Designing a nanobody against a Mesoflavibacter endonuclease domain-containing protein

The target was an endonuclease domain-containing protein from an unclassified Mesoflavibacter, possibly just one domain of it.

Target sequence: MYRKRIHSKTELKGLRAELRQSLTPAEAFLWSHLKAKQFHDLRFNRQHSIGYYIVDFYCAKLKLIIELDGEVHNNAVQAEKDQLRTNYLNSLGYTVIRFENKMVFDNLTSVFRSLEEYIS

Starting nanobody, numbered sequentially along the chain: QVQLQESGGGLVQPGGSLRLSCSASGSISGMFSMGWYRQALGKQRELVANILESGSTSYIDSVKGRFTISRDNAKNMVYLQMNSLKPEDTAVYFCNAFLMNRRNPALAELYWGQGTQVTVSS

Folding the sequences together gives this model.
Amino acid sequence: MYRKRIHSKTELKGLRAELRQSLTPAEAFLWSHLKAKQFHDLRFNRQHSIGYYIVDFYCAKLKLIIELDGEVHNNAVQAEKDQLRTNYLNSLGYTVIRFENKMVFDNLTSVFRSLEEYIS
Amino acid sequence: QVQLQESGGGLVQPGGSLRLSCSASGSISGMFSMGWYRQALGKQRELVANILESGSTSYIDSVKGRFTISRDNAKNMVYLQMNSLKPEDTAVYFCNAFLMNRRNPALAELYWGQGTQVTVSS
């Protein structure tokens, strides 16, 4: 949840450092399959800064952002913030794809199939 | 350090069956998931099937109904039963295992086997 908030530049620097020192279990699982060009020889970066946001995973070649969400019951305020975040990233030319943490664990094949749709 | 060893590959005719096995040894505490990937000549390695310690499974569409992944948690083994084999299934098959570190997920590790060749040809 904290990764979706818009922060001042100073807060963003501190938040980026903190986030780069930690991973959720779902992020660790997905990252273990993406890192070191293991997925279709594509370079992914984790906890990457794009404008005022830190994104979970990013592939520069595809301009593809991957976001993992742990909570299904986000309130209306959080949902509006997520849409503002997505609109901003889309306006910069990035595609945002989101997966629930449960899907990463329970249906990794579907996660990969979704990502493969962006590979020409 | 975890070592994964595949076995059961070979040459088989179209329509035939093979059963791949993968054993895990070493520091295997926290083995959360095991899976099978394949890499055909000149192609990228692709996920085929995955199974969690809970028994939950997932498969790519091209093998659903023909391949079955299973695991024996007590023996730290994963199996891939491959039925109705087609020439398109020809590849090197790799086992992997993901060891979760619940105290520090950043230390979680994904391990790979060396691969076993499966060739489906008449």
């Amino acid at each position: 949840m904290y990764r979706k908030r818009i922060h001042s530049k100073t807060e963003l620097k501190g938040l980026r450092a903190e986030l780069r020192q930690s991973l959720t279990p779902a992020e660790a699982f997905l990252w273990s399959h993406l890192k070191a060009k293991q997925f279709h020889d594509l370079r992914f970066n984790r906890q990457h800064s794009i404008g005022y946001y830190i994104v979970d995973f990013y592939c520069a070649k595809l301009k593809l952002i991957i976001e993992l969400d742990g909570e299904v019951h986000n309130n209306a305020v959080q949902a509006e913030k997520d849409q503002l975040r997505t609109n901003y990233l889309n306006s910069l030319g990035y595609t945002v794809i989101r997966f629930e943490n449960k899907m990463v664990f329970d249906n990794l094949t579907s996660v990969f199939r979704s990502l493969e749709e962006y590979i020409s | 350090q975890v070592q994964l060893q595949e076995s059961g590959g070979g040459l088989v005719q179209p329509g035939g069956s093979l059963r791949l096995s993968c054993s895990a040894s070493g520091s295997i505490s926290g083995m959360f998931s095991m899976g099978w990937y394949r890499q055909a000549l000149g192609k990228q390695r692709e996920l085929v099937a995955n199974i969690l310690e809970s028994g939950s499974t997932s498969y790519i569409d091209s093998v659903k109904g023909r391949f079955t992944i299973s695991r024996d948690n007590a023996k730290n083994m994963v199996y891939l039963q491959m039925n109705s084999l087609k020439p398109e299934d020809t590849a090197v098959y790799f086992c992997n295992a993901f060891l979760m570190n619940r105290r520090n997920p950043a230390l979680a590790e994904l391990y790979w086997g060396q691969g076993t060749q499966v060739t489906v040809s008449s």

All structures and binding effects described here were computed, and none was measured.

Candidate 1. The takeaway for Ser56→Ile was that predicted binding improved. In the binder's CDR2, the small serine had only grazed target Asp106, whereas isoleucine packed against it. The longer, branched side chain probably covered surface that serine could hardly reach. This design became the current lead.

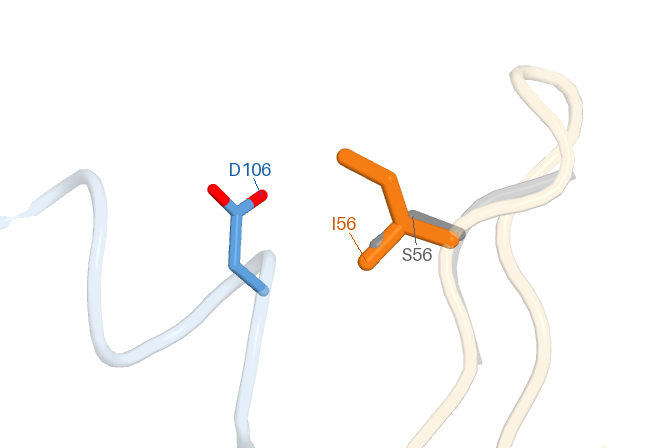
Ser56→Ile beside target Asp106, with the old side chain in gray, the new one in orange and the target in blue. The close-ups each come from a single predicted structure, whose polar contacts are dashed; the discussion ignores those that don't recur across predictions.

Candidate 2. For Ser58→Asp/Met100→Leu, the predicted direction of binding was upward. In CDR2, Ser58 had rested against target Asn107 and Thr109. Aspartate kept those contacts and added hydrogen bonds to the backbone of Leu108 and Thr109 and to the Thr109 side chain. A carboxylate is well suited to accepting bonds from backbone amides and a hydroxyl. In CDR3, Leu100 retained methionine's contact with target Pro25 but not with Phe105, and framework Tyr37 stopped packing on target His33. The new hydrogen bonds were a plausible source of the gain, although the two swaps could not be separated. Both joined Ile56 in the current lead.

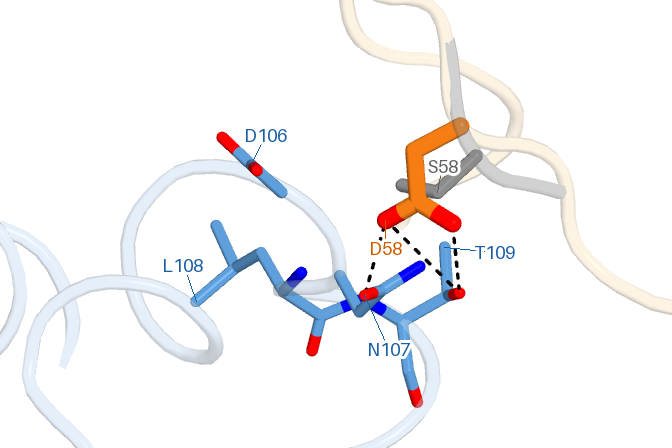
Ser58→Asp with target Asp106, Asn107, Leu108 and Thr109.

Candidate 3. The Glu53→Ser variant showed much poorer predicted binding. Glu53, in CDR2, had made no lasting contact with the target, yet the serine variant could not be placed with confidence. The contacts did not explain this, though an effect on the loop's shape or charge was possible. Glu53 stayed.

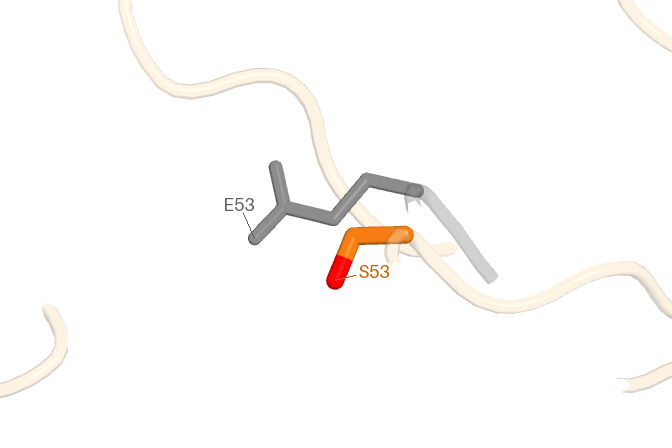
Glu53→Ser laid onto the earlier design's pose, with no target residue near enough to draw.

Candidate 4. Once Leu52→Val/Leu110→Pro was in the sequence, predicted affinity was about the same. The nanobody, however, sat on the target differently. In CDR2, Leu52 had packed against target Phe105 and Asp106, while Val52 met Gly14, Leu15 and Glu18. In CDR3, Leu110 had lain against target Ser32 and His33, while Pro110 found no consistent partner. A similar result from a different pose was no evidence that the original site tolerated either swap. The current lead kept both leucines.

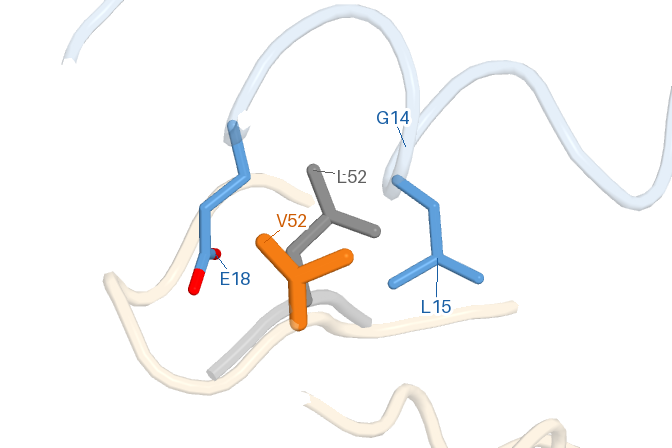
Leu52→Val with target Gly14, Leu15 and Glu18, the old binder laid onto the new pose.

Candidate 5. With Phe98→Ser, the takeaway was that predicted binding deteriorated sharply. The CDR3 phenylalanine had covered Ala28, Phe29 and Ser32 on a target helix, and with serine no reliable pose emerged. A small polar side chain presumably could not replace a broad ring on this largely nonpolar patch. The swap was dropped.

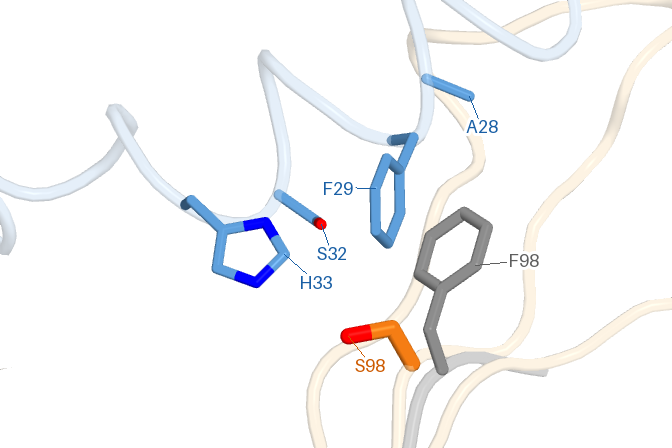
Phe98→Ser laid onto the earlier design's pose, with target Ala28, Phe29, Ser32 and His33.

Candidate 6. Leu52→Phe sent predicted binding steeply downward. Leucine had packed on target Phe105 and Asp106; the new ring kept Phe105 and reached Phe29, but gave up Asp106. Placing a ring beside two target aromatics can look attractive, but this one may have been too bulky or rigid for the space. Leu52 remained.

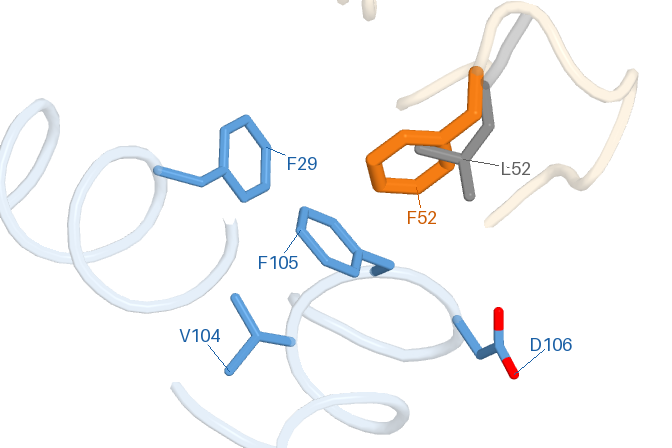
Leu52→Phe with target Phe29, Val104, Phe105 and Asp106.

Candidate 7. The Met31→Leu/Asp58→Ser variant showed poorer predicted binding. Neither methionine nor leucine at CDR1 position 31 engaged the target steadily. Serine at binder position 58 still touched target Asn107 and Thr109, but the hydrogen bonds to Leu108 and Thr109 were gone. Their loss was the likelier cause, in line with candidate 2, although an indirect effect of Leu31 could not be excluded. Neither swap was kept.

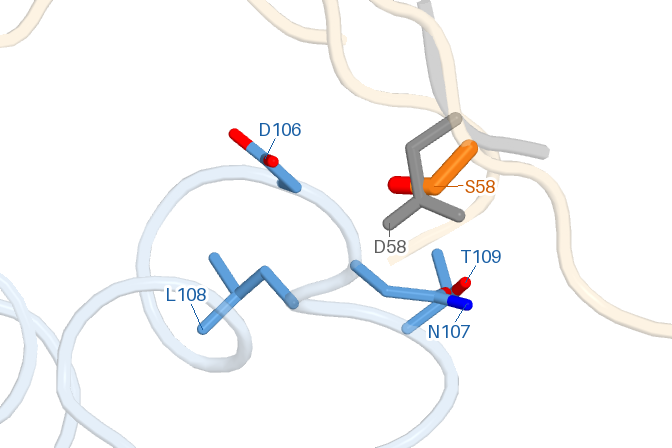
Asp58→Ser with target Asp106, Asn107, Leu108 and Thr109.

Candidate 8. Once Leu110→Gly was in place, predicted affinity was far lower. Leucine had packed on target Ser32 and His33, but glycine, with no side chain, only brushed Ser32. Elsewhere in CDR3, binder Pro105 lost its contact with target Leu23. The swap probably both removed packing and loosened the loop, and it was not carried forward.

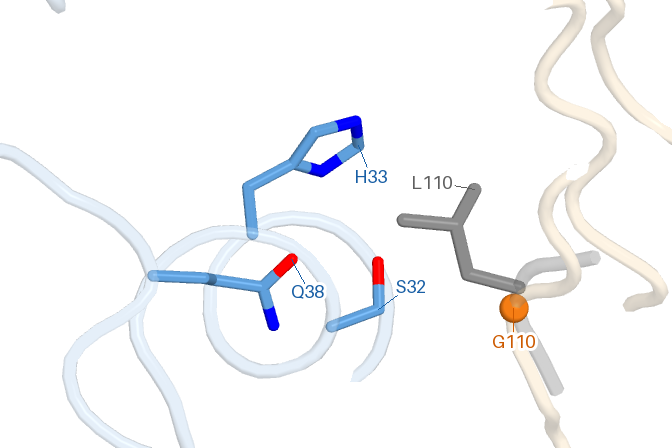
Leu110→Gly with target Ser32, His33 and Gln38.

Candidate 9. For Ser33→Met, the lesson was that predicted binding deteriorated greatly. This CDR1 serine had sat against target Phe29, and the methionine variant gave no dependable pose. Methionine often packs well against aromatic rings, but where a serine already made contact there may have been no room for a longer chain. The binder kept Ser33.

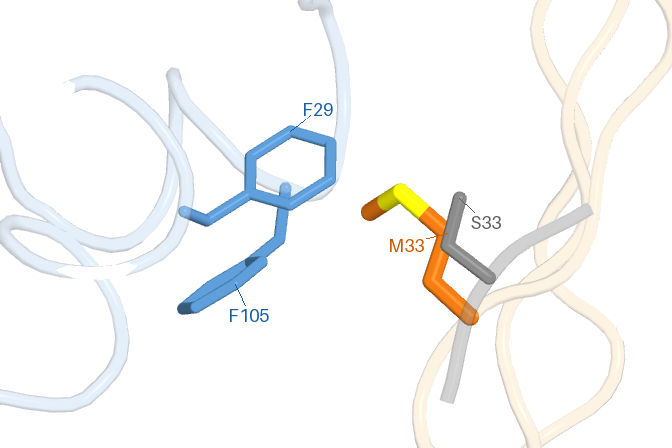
Ser33→Met with target Phe29 and Phe105.

Candidate 10. With Leu110→Gln, the predicted direction was sharply downward. The nanobody adopted another pose, in which glutamine only skimmed target Tyr52, in place of leucine's packing on Ser32 and His33. Glutamine had enough length, so its polar tip or different shape may have been what failed to hold the original arrangement. The current lead was unchanged.

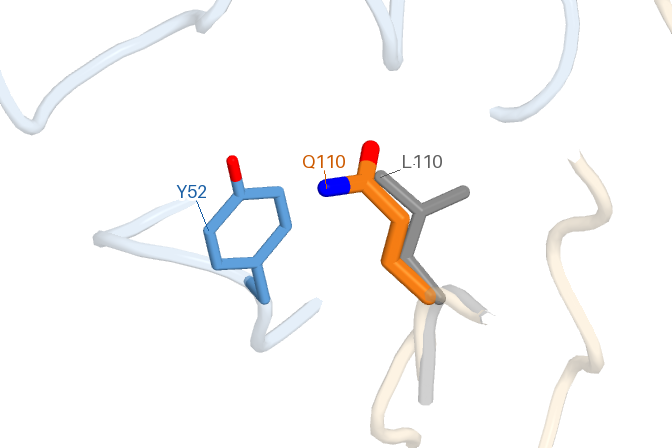
Leu110→Gln with target Tyr52, the old binder laid onto the new pose.

Candidate 11. The Pro105→Leu variant showed far poorer predicted binding. The binder's CDR3 proline had nestled against target Leu23, Thr24 and Pro25, where a loop enters a helix. With leucine, the complex could not be modelled confidently. Proline restricts the backbone as well as offering a compact nonpolar surface, so it may have helped shape CDR3 for this site. It was retained.

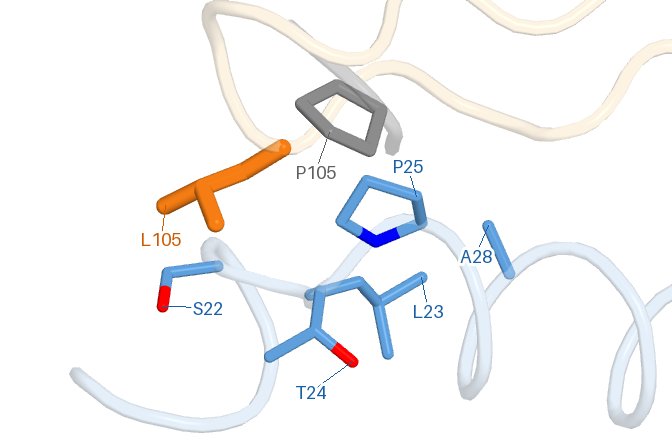
Pro105→Leu laid onto the earlier design's pose, with target Ser22, Leu23, Thr24, Pro25 and Ala28.

Candidate 12. Once Pro105→Asp was introduced, predicted affinity was much lower. Again no trustworthy pose replaced the proline's packing on target Leu23, Thr24 and Pro25. Aspartate removed the backbone restraint and would have brought a charge to a mostly nonpolar surface. Since leucine had also fared badly, charge was unlikely to be the whole explanation. Pro105 stayed.

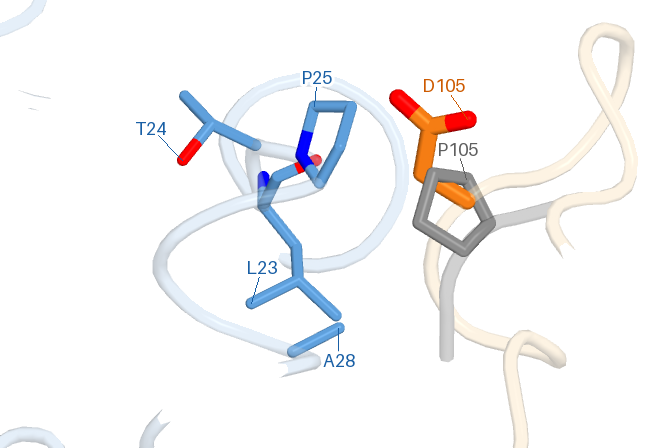
Pro105→Asp with target Leu23, Thr24, Pro25 and Ala28.

Candidate 13. The takeaway for Phe98→Leu was that predicted binding deteriorated severely. Leucine preserved the nonpolar character of the side chain that had covered target Ala28, Phe29 and Ser32, yet its variant had no convincing pose. Together with the serine result, this suggested that the patch needed the size and flat face of the ring. The current lead kept Phe98.

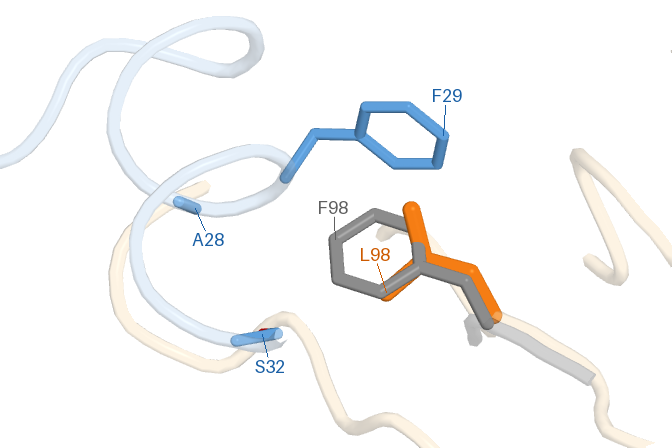
Phe98→Leu with target Ala28, Phe29 and Ser32.

Candidate 14. Ile28→Thr moved predicted binding upward. Neither residue at this CDR1 position made a sustained contact with the target, so the contacts offered no explanation. Threonine is β-branched like isoleucine but more polar, and may have suited the loop or its exposure to solvent better. Thr28 joined Ile56, Asp58 and Leu100 in the current lead.

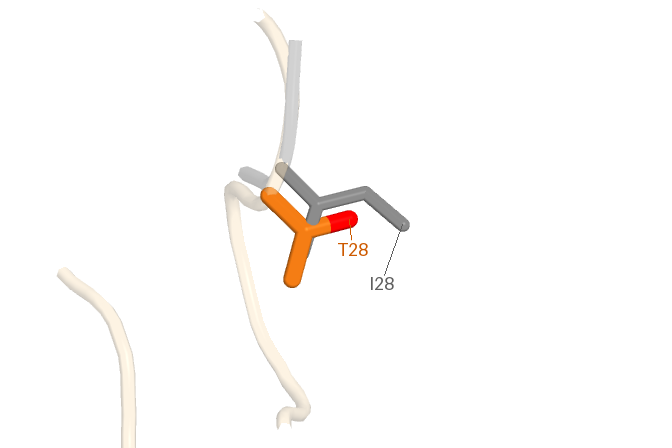
Ile28→Thr, with no target residue close enough to be shown.

Candidate 15. The Leu52→Tyr variant showed much poorer predicted binding. In the current lead, leucine packed on target Phe105. Tyrosine touched Phe29 and Asp106 as well, while binder Asp58 lost its own contact with Asp106. As with phenylalanine, a ring here probably crowded the site and may have disturbed its CDR2 neighbors. Reaching more target residues did not amount to a better fit, and the swap was discarded.

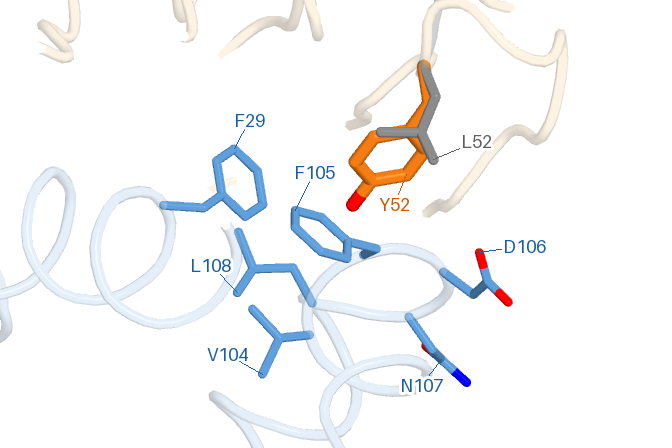
Leu52→Tyr with target Phe29, Phe105, Asp106 and their neighbors.

Candidate 16. Once Leu110→Val was in the sequence, predicted affinity was far lower. Valine still packed on target Ser32 but no longer reached His33, and new packing between binder Tyr37 and His33 did not make up the difference. Glycine, glutamine, valine and, in its paired swap, proline had all lost the His33 contact. This suggested that the original pose relied on leucine's combination of reach and nonpolar shape. Leu110 remained.

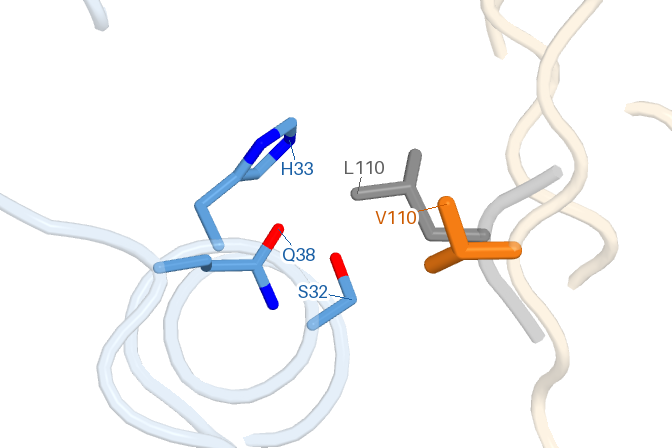
Leu110→Val with target Ser32, His33 and Gln38.

Candidate 17. When Pro105→Leu was tried again, now alongside Thr28, the takeaway was that predicted binding deteriorated. The drop was plain, though smaller than in candidate 11. This time leucine packed on target Leu23, Thr24 and Pro25, just as proline had. The list of partners therefore did not account for the loss, which was consistent with proline contributing through its compact shape or backbone rigidity. The swap was not kept.

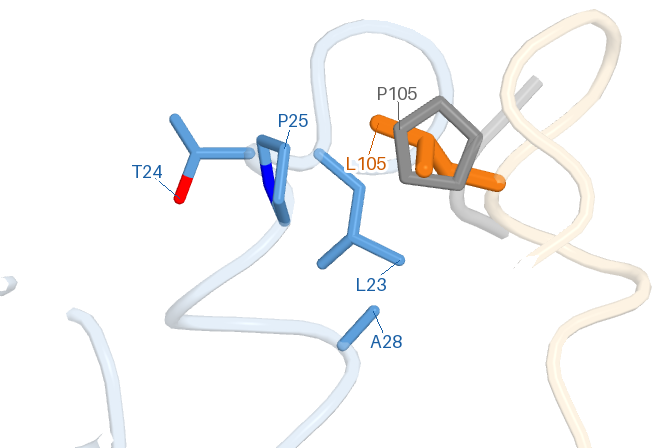
Pro105→Leu with target Leu23, Thr24, Pro25 and Ala28.

The best design overall was candidate 14, carrying Ile28→Thr/Ser56→Ile/Ser58→Asp/Met100→Leu. It was predicted to bind far better than the starting nanobody, and its interface was modelled with confidence.

Final sequence: QVQLQESGGGLVQPGGSLRLSCSASGSTSGMFSMGWYRQALGKQRELVANILESGITDYIDSVKGRFTISRDNAKNMVYLQMNSLKPEDTAVYFCNAFLLNRRNPALAELYWGQGTQVTVSS

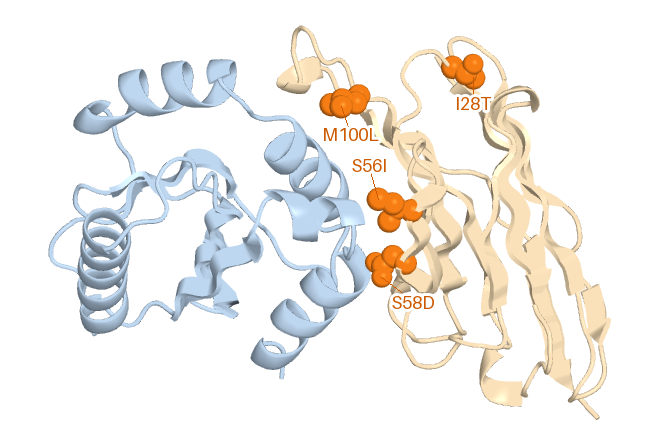
The whole final complex, with the target in pale blue, the binder in pale orange and the side chains that differ from the start as orange spheres.

Along the target stretch from Leu23 to His33, the predictions favored closely fitted, mostly nonpolar side chains. These were the binder's rigid Pro105 on target Leu23, Thr24 and Pro25, its aromatic Phe98 on Ala28, Phe29 and Ser32, its small Ser33 against Phe29, and its Leu110 spanning Ser32 and His33. Binder Leu100 also covered target Pro25, though its own contribution was never isolated.

Around target residues 105 to 109, the predictions favored packing combined with hydrogen bonding: binder Leu52 on Phe105, Ile56 on Asp106, and most likely the Asp58 carboxylate bonded to Leu108 and Thr109. Away from the contacts, they preferred Thr28 and Glu53 in the binder, for reasons that remained unclear.

Other contacts in the final model were never tested by a swap. Binder Phe32 packed on target Phe105. From the framework, Tyr37 hydrogen-bonded to target His33, Gln44 lay against His40, Leu47 covered Leu108, Thr109 and Phe112, Ile60 touched Thr109, and Asp61 formed a salt bridge with Arg113.

Within the binder, the predictions argued against aromatic rings at position 52, a long side chain at 33, giving up the ring at 98 or the proline at 105, and a shorter or polar residue at 110.